The target is the bacillithiol system redox-active protein YtxJ from Flavobacteriaceae.

Target sequence: MGFFDQLFNVKPTQTDEASKASEFTWRTLDGLSQLDAVEKLSEEKLVVIFKHSVSCGISNMVWHQFQNEIDFNNDHIEMLYLDLLAHRDVSNEITQRFQVLHQSPQILVIKNGEVLHHASHSAIRLSNIKKFLPESDS

Starting nanobody, numbered sequentially along the chain: QVQLVESGGGLVRTGGSLRLSCAASGSINKRLFFKWYRQAPGLQREWIATIPPNGTVSYASSVEGRFTGSRENEETVYLYLNNLEPEDTAVYYCEVLDLQTIELYWGQGTQVTVSS

This is the structural model for those sequences.
């Protein structure tokens, strides 16, 4: 098994752990009208916007690494995927509304209409999101 | 695609009661956050109550103890307005947040008028 196979061909573990946890689902962010909903939802849950460029190798690598790290459900967080190439209007509105300079790839962590954390490129780490979540009881 | 219908408004005397309803249709997932707001003439829209898909109803301090929110099912909620006062006169709006699609919807509102 080659080192690059491990790096780029990470397979999710589909054992008893996956079957016992509540399913985690990404949401799609593809419309300007959803940004009002994002602000309202952030009053109730942590909201993360992941801005991704499908044509960029670094963006793809960061996104796949990030996905493979997810080990929680949607009880306390919603994660929204934004395709930057398809939805520039949404990306531009995020910059205007949240006052965070656009980067690709980029995350924004939002609660109560405010950005608690943002990161781009290799600085995107799930550990920087999990610190805003309640401690797991189980 | 979600459509909202508020109903149950009307004219009542001070001390009277009304039941407002909000019915949503067209949600695929039925994971809906309902909120009630009201807007009196010349004032900003005021949050009244939040009815989550699961969990405890929360209220604004101005109506706590007099208003009760409840959920009939995944698509329909009520707001019971008790001990109404003239300052409760407003258009009452239902807001729905669909957690699957991340979309926000507003109803057209229902008028509540409390005569002194």
């Amino acid at each position: 098994m080659g080192f690059f196979d491990q790096l780029f061909n990470v397979k999710p573990t589909q054992t008893d752990e996956a079957s016992k946890a509540s399913e985690f689902t990404w949401r799609t962010l593809d419309g300007l009208s959803q940004l009002d909903a994002v602000e309202k939802l952030s009053e109730e849950k942590l909201v993360v916007i992941f801005k991704h460029s499908v044509s960029c190798g670094i963006s793809n690598m960061v996104w796949h690494q990030f996905q493979n790290e997810i080990d929680f459900n949607n009880d306390h967080i919603e994660m929204l995927y934004l395709d930057l190439l398809a939805h520039r209007d949404v990306s531009n509105e995020i910059t205007q509304r949240f006052q965070v300079l656009h980067q690709s790839p980029q995350i924004l962590v939002i609660k109560n209409g405010e950005v608690l954390h943002h990161a781009s490129h290799s600085a995107i780490r799930l550990s920087n999101i999990k610190k805003f979540l309640p401690e797991s009881d189980s | 695609q979600v459509q909202l219908v508020e109903s149950g408004g009307g004219l009542v005397r001070t001390g009277g009661s009304l039941r407002l309803s909000c019915a949503a249709s067209g949600s695929i997932n039925k994971r809906l956050f309902f909120k009630w707001y009201r807007q009196a003439p010349g004032l900003q829209r005021e949050w009244i109550a939040t009815i989550p898909p699961n969990g405890t109803v929360s209220y604004a301090s101005s109506v706590e103890g007099r208003f009760t929110g409840s959920r009939e099912n995944e698509e329909t909620v009520y707001l019971y307005l008790n001990n109404l006062e003239p300052e409760d006169t407003a258009v009452y709006y239902c807001e729905v947040l669909d957690l699957q699609t991340i979309e926000l919807y507003w109803g057209q509102g229902t008028q509540v008028t409390v005569s002194s």

All structures here are computed rather than measured, and the effect of each swap is inferred from how a prediction model rates the interface.

Q: In the binder's CDR1, R31 lies near the target's positively charged R27 and K45, while F33 rests against target E44. What does R31->E/F33->Y do?

A: The mutant is a better predicted binder and becomes the parent sequence. E31 forms a salt bridge with target R27, and Y33 touches both E44 and K45. Binder K35 and T50 also settle against E44, with T50 adding a hydrogen bond. Turning repulsion into attraction probably helps, though neither swap is tested alone.

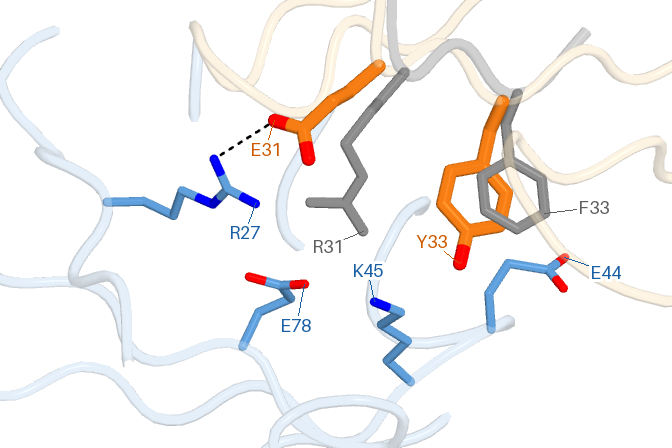
R31->E/F33->Y with target R27, E44, K45 and E78; old side chains are gray, new ones orange and target residues blue. Here and below, any dashes link polar atoms that lie close in one sampled model; the discussion ignores those that don't recur across predictions.

Q: Binder L104, in CDR3, lies against D36, A37 and K40 on a target helix. How does L104->F fare?

A: By the model, it is less likely to bind, so leucine stays. F104 touches the same three residues, leaving the contacts no help in explaining the drop. A rigid ring may simply fit this surface less well.

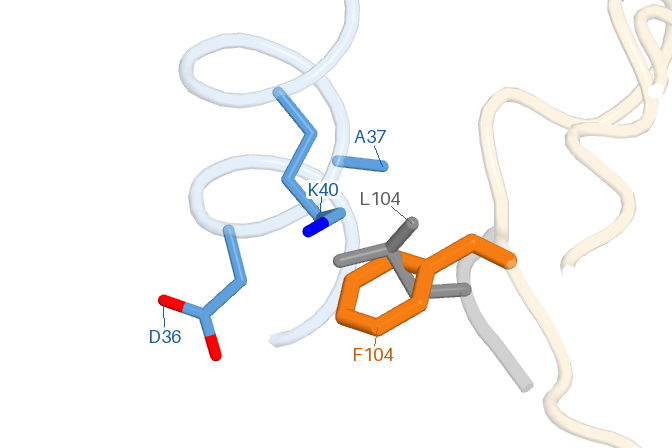
L104->F beside target D36, A37 and K40.

Q: K35 in the binder's CDR1 forms salt bridges with target E43 and E44, and L104 covers target D36, A37 and K40. What follows from K35->H/L104->A?

A: A far poorer predicted binder results, and the parent sequence stands. The model cannot place the mutant reliably. Histidine is shorter than lysine and mostly uncharged, and alanine offers little packing surface, so either swap could be responsible.

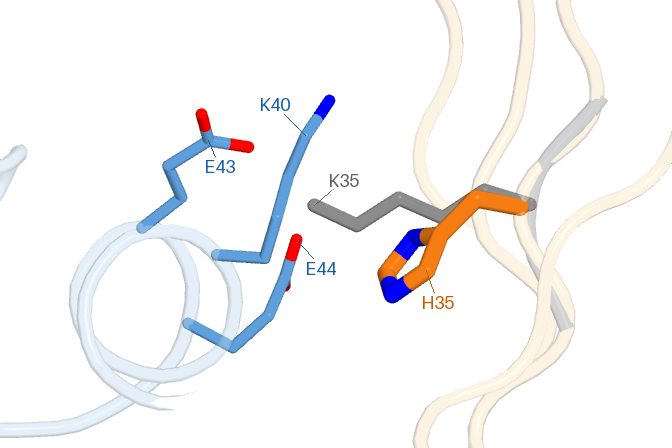
K35->H overlaid on the parent's pose, with target K40, E43 and E44.

Q: Binder Y33 leans on target E44 and K45, while L104 meets target D36, A37 and K40. What is the effect of Y33->G/L104->V?

A: Binding becomes far less likely in the model, and neither swap is kept. No dependable arrangement of the two proteins emerges. Glycine removes the ring and valine shortens the side chain, which may strip packing from two places at once.

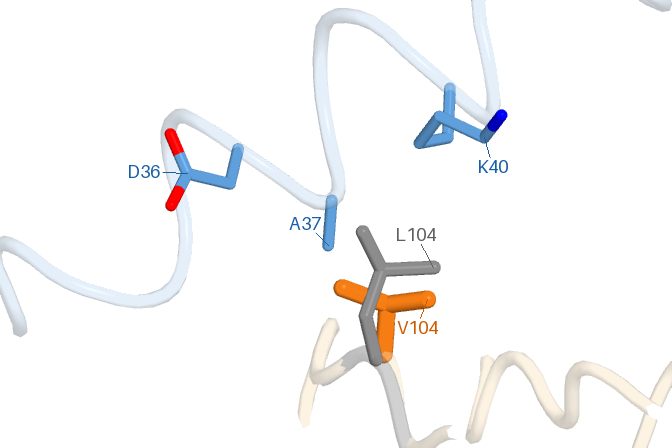
L104->V beside target D36, A37 and K40.

Q: I102 in the binder's CDR3 nestles against target R27, Q34 and A37. What happens with I102->R?

A: This mutant is a much poorer predicted binder and is discarded. Its position on the target is uncertain. The likely difficulty is that a long, positive side chain replaces a compact hydrophobic one right beside the target's own R27.

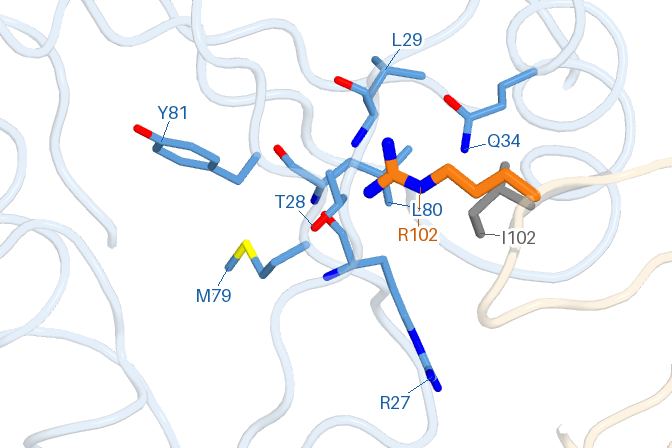
I102->R overlaid on the parent's pose, with target residues including R27, Q34 and L80.

Q: Binder V57, in CDR2, makes no consistent contact with the target. How does V57->T compare with the parent sequence?

A: Predicted binding is essentially unchanged, and valine is retained. Threonine makes no lasting contact either, so a similarly sized side chain here probably leaves the interface undisturbed.

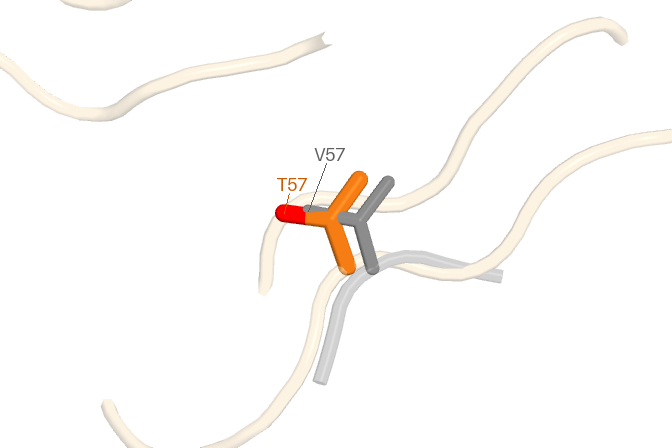
V57->T, with no target residue near enough to be drawn.

Q: The binder's T50, in CDR2, touches and hydrogen-bonds to target E44. Its E95, in CDR3, lies against target K40 in a salt bridge. What does T50->S/E95->Q do?

A: The model finds this mutant far less likely to bind, so both swaps are dropped. It yields no trustworthy complex. Glutamine lacks the charge to pair with K40, and serine keeps the hydroxyl but loses a methyl group. Either loss could matter.

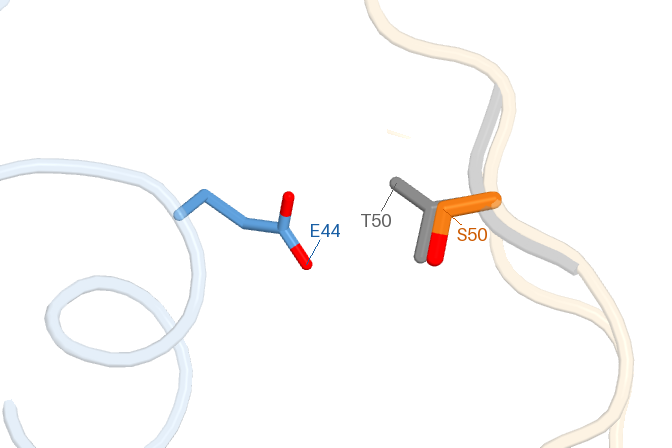
T50->S overlaid on the parent's pose, with target E44.

Q: Binder T50 offers its hydroxyl to target E44. What comes of the single swap T50->D?

A: It gives a far poorer predicted binder, and threonine stays. D50 puts a negative charge beside E44, probably replacing a hydrogen bond with repulsion. New hydrogen bonds appear from binder Y33 to target E44 and from the binder's L99 backbone to target R27, but evidently do not compensate.

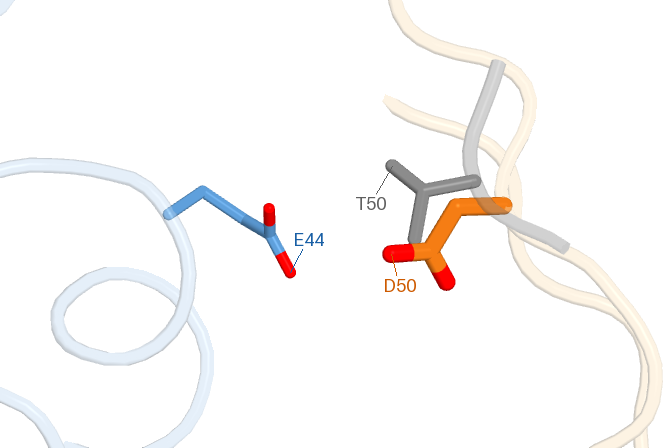
T50->D beside target E44.

Q: Binder L104 sits against target D36, A37 and K40. How does L104->Y turn out?

A: The mutant is far less likely to bind, by the model, and is set aside. No reliable placement is found. Since phenylalanine also loses ground, this site seems to disfavor aromatic rings, and tyrosine's hydroxyl may add crowding or be costly to bury.

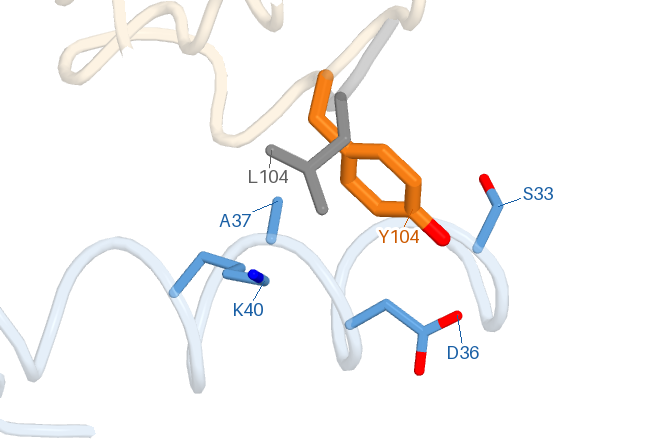
L104->Y overlaid on the parent's pose, with target S33, D36, A37 and K40.

Q: In the binder's CDR3, E95 pairs with target K40, and L97 touches target A37, K40 and L41. What about E95->R/L97->M?

A: The pair makes a much poorer predicted binder, leaving the parent sequence in place. The model settles on no convincing complex. Arginine would face K40 with a like charge, a plausible cause given that the mutant carrying E95->Q also suffers. Neither mutant isolates position 95, however, and methionine may contribute.

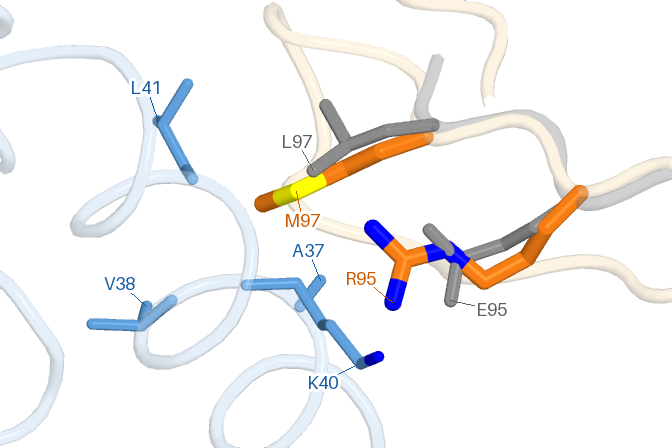
E95->R/L97->M overlaid on the parent's pose, with target A37, V38, K40 and L41.

Q: Binder S58, in CDR2, has no regular partner on the target, whereas L97 contacts target A37, K40 and L41. What does S58->R/L97->I do?

A: By the model, this mutant is more likely to bind, and it becomes the parent sequence. R58 forms a salt bridge with target E44 and a hydrogen bond to the E43 backbone, while I97 touches K40 and L41. Binder Y33 now reaches target L41, and binder K35 hydrogen-bonds to the K40 backbone. Binder E95 loses its salt bridge, and I102 its contact with target A37. Arginine's reach toward the acidic patch may explain the gain, but the two swaps cannot be separated.

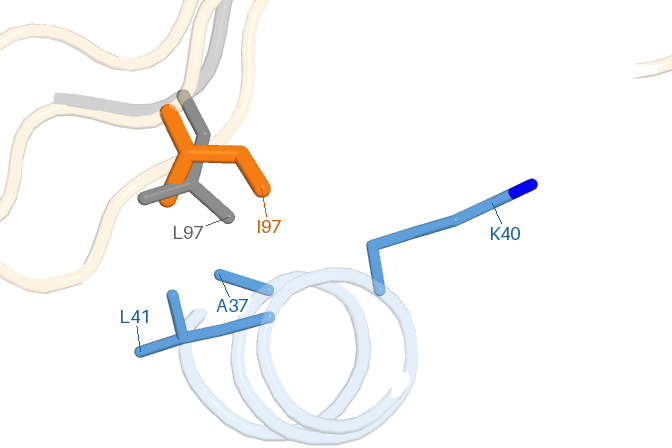
L97->I beside target A37, K40 and L41.

Q: In the binder's CDR3, D98 has no persistent target contact, and E103 hydrogen-bonds to target S33. How does D98->N/E103->Q fare?

A: It is about as likely to bind as its parent in the model, and is not adopted. Q103 keeps the bond to S33, and N98 still lacks a partner. Neither negative charge appears essential.

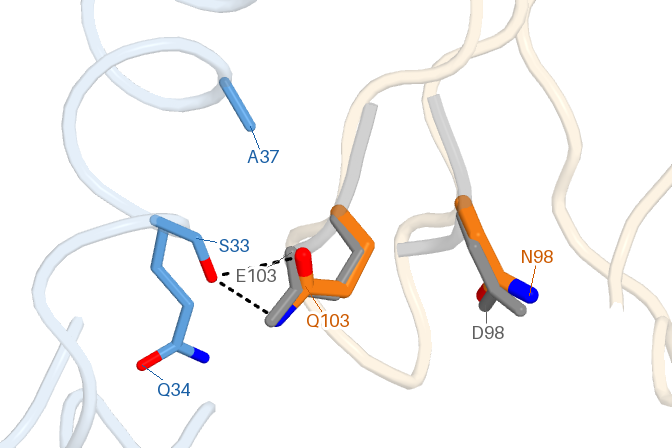
D98->N/E103->Q with target S33, Q34 and A37.

Q: Binder R58 engages target E44 and the E43 backbone, and L104 now touches target A37 and K40. What follows from R58->K/L104->F?

A: The result is a poorer predicted binder, so the parent sequence holds. K58 keeps the salt bridge but loses the backbone bond, and F104 touches target D36, A37 and K40. Binder E95 regains its salt bridge, while binder K35, Y37 and E103 lose hydrogen bonds to the target. L104->F is unfavorable alone in the earlier parent, so lysine need not be at fault.

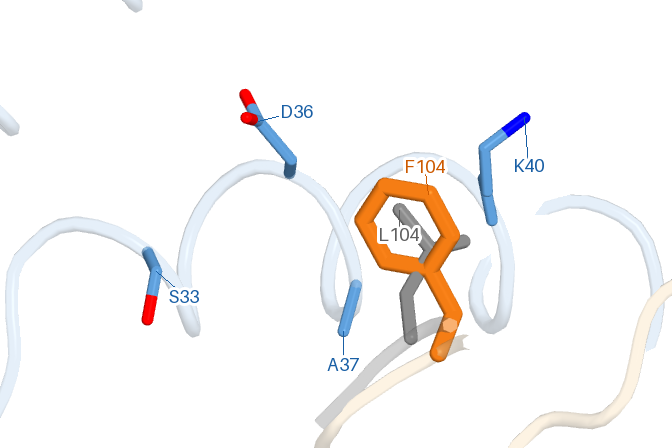
L104->F with target S33, D36, A37 and K40.

Q: Binder Y33 lies across target L41, E44 and K45, and E103 bonds to target S33. What is the effect of Y33->F/E103->R?

A: The modelled likelihood of binding hardly moves, and the parent sequence is kept. F33 covers the same residues, while R103 only grazes target A37. Binder E95 recovers its salt bridge as binder K35 loses its bond to the K40 backbone. Both the tyrosine hydroxyl and the bond to S33 seem dispensable, hinting that R31->E matters more than F33->Y in the first mutant.

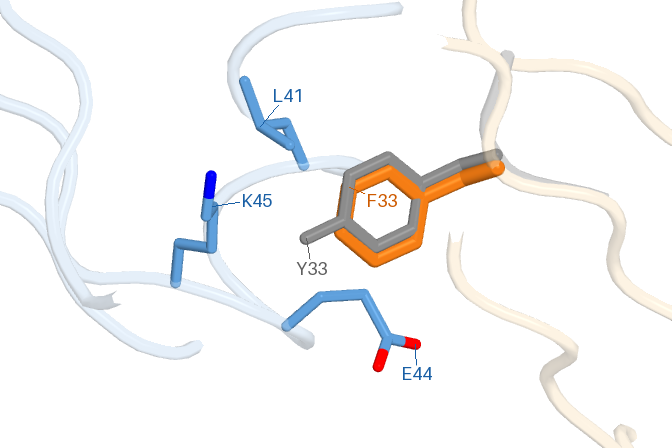
Y33->F beside target L41, E44 and K45.

Q: Binder K35 forms salt bridges with target E43 and E44, rests on E44 and hydrogen-bonds to the K40 backbone. What happens with K35->R?

A: This swap makes a better predicted binder and joins the parent sequence. R35 keeps all those contacts, and binder E95 again pairs with target K40. Arginine's broad charged group may serve several partners with better geometry. The restored salt bridge is unlikely to be the whole reason, since it also returns in mutants that gain nothing.

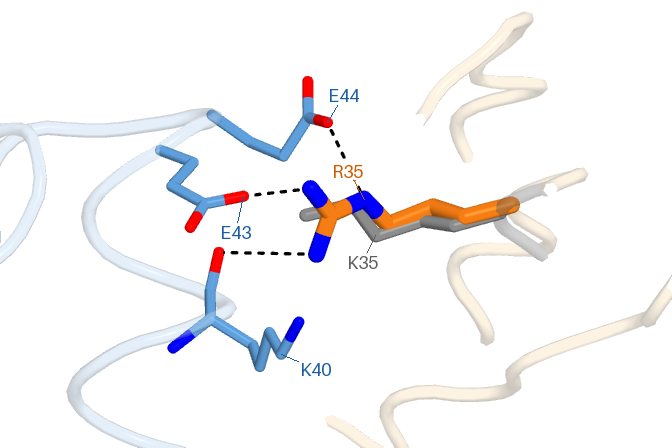
K35->R beside target K40, E43 and E44.

Q: The ring of binder Y33 covers target L41, E44 and K45. How does Y33->E fare?

A: Binding is far less likely, by the model, and tyrosine stays. E33 merely brushes those residues. Binder R35 loses its salt bridge with E44, and binder L99 its contact with target E78. Lost ring packing and a negative charge near E44 probably both contribute.

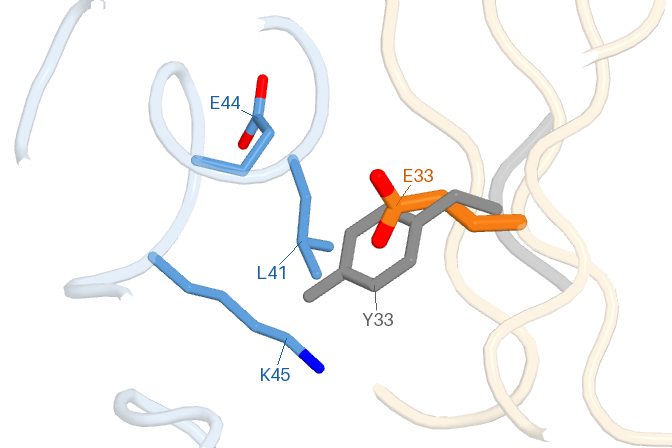
Y33->E beside target L41, E44 and K45.

The best design overall carries R31->E/F33->Y/K35->R/S58->R/L97->I. It is a far better predicted binder than the starting nanobody, and its interface is modelled with confidence.

Final sequence: QVQLVESGGGLVRTGGSLRLSCAASGSINKELYFRWYRQAPGLQREWIATIPPNGTVRYASSVEGRFTGSRENEETVYLYLNNLEPEDTAVYYCEVIDLQTIELYWGQGTQVTVSS

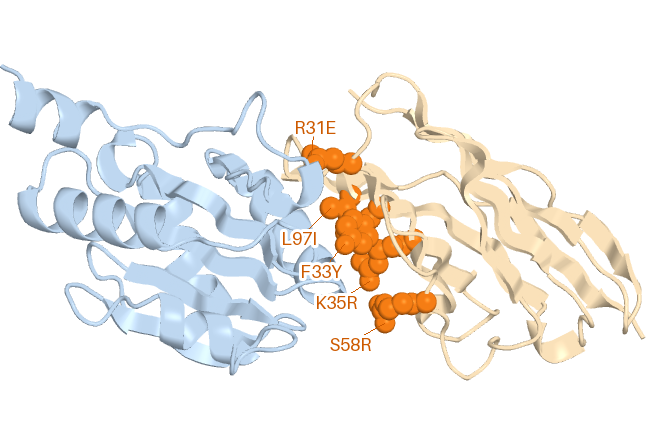
The final complex, with the target pale blue, the binder pale orange and side chains that differ from the start as orange spheres.

Against this target, the predictions favor a binder that matches each local charge. The acidic E43 and E44 are best met by arginine at binder position 35, with a neutral threonine at 50 and probably arginine at 58. The target's positive R27 and K40 appear to suit glutamates at binder positions 31 and 95, respectively, and the binder's framework Y37 adds a hydrogen bond to K40.

They also favor an aromatic ring at binder position 33, over target L41, E44 and K45, and branched hydrophobic side chains in CDR3: isoleucine or leucine at 97, isoleucine at 102 and leucine at 104. The backbones of binder L99 and T101 hydrogen-bond to target R27 and Q34, while binder positions 57, 98 and 103 seem tolerant of the swaps tried.

In the binder, the predictions argue against acids at 33 or 50, arginine at 102 and aromatic rings at 104. Removing the ring at 33, giving up the charge at 35 or 95, and shrinking 104 also look risky, although the evidence comes mostly from paired swaps.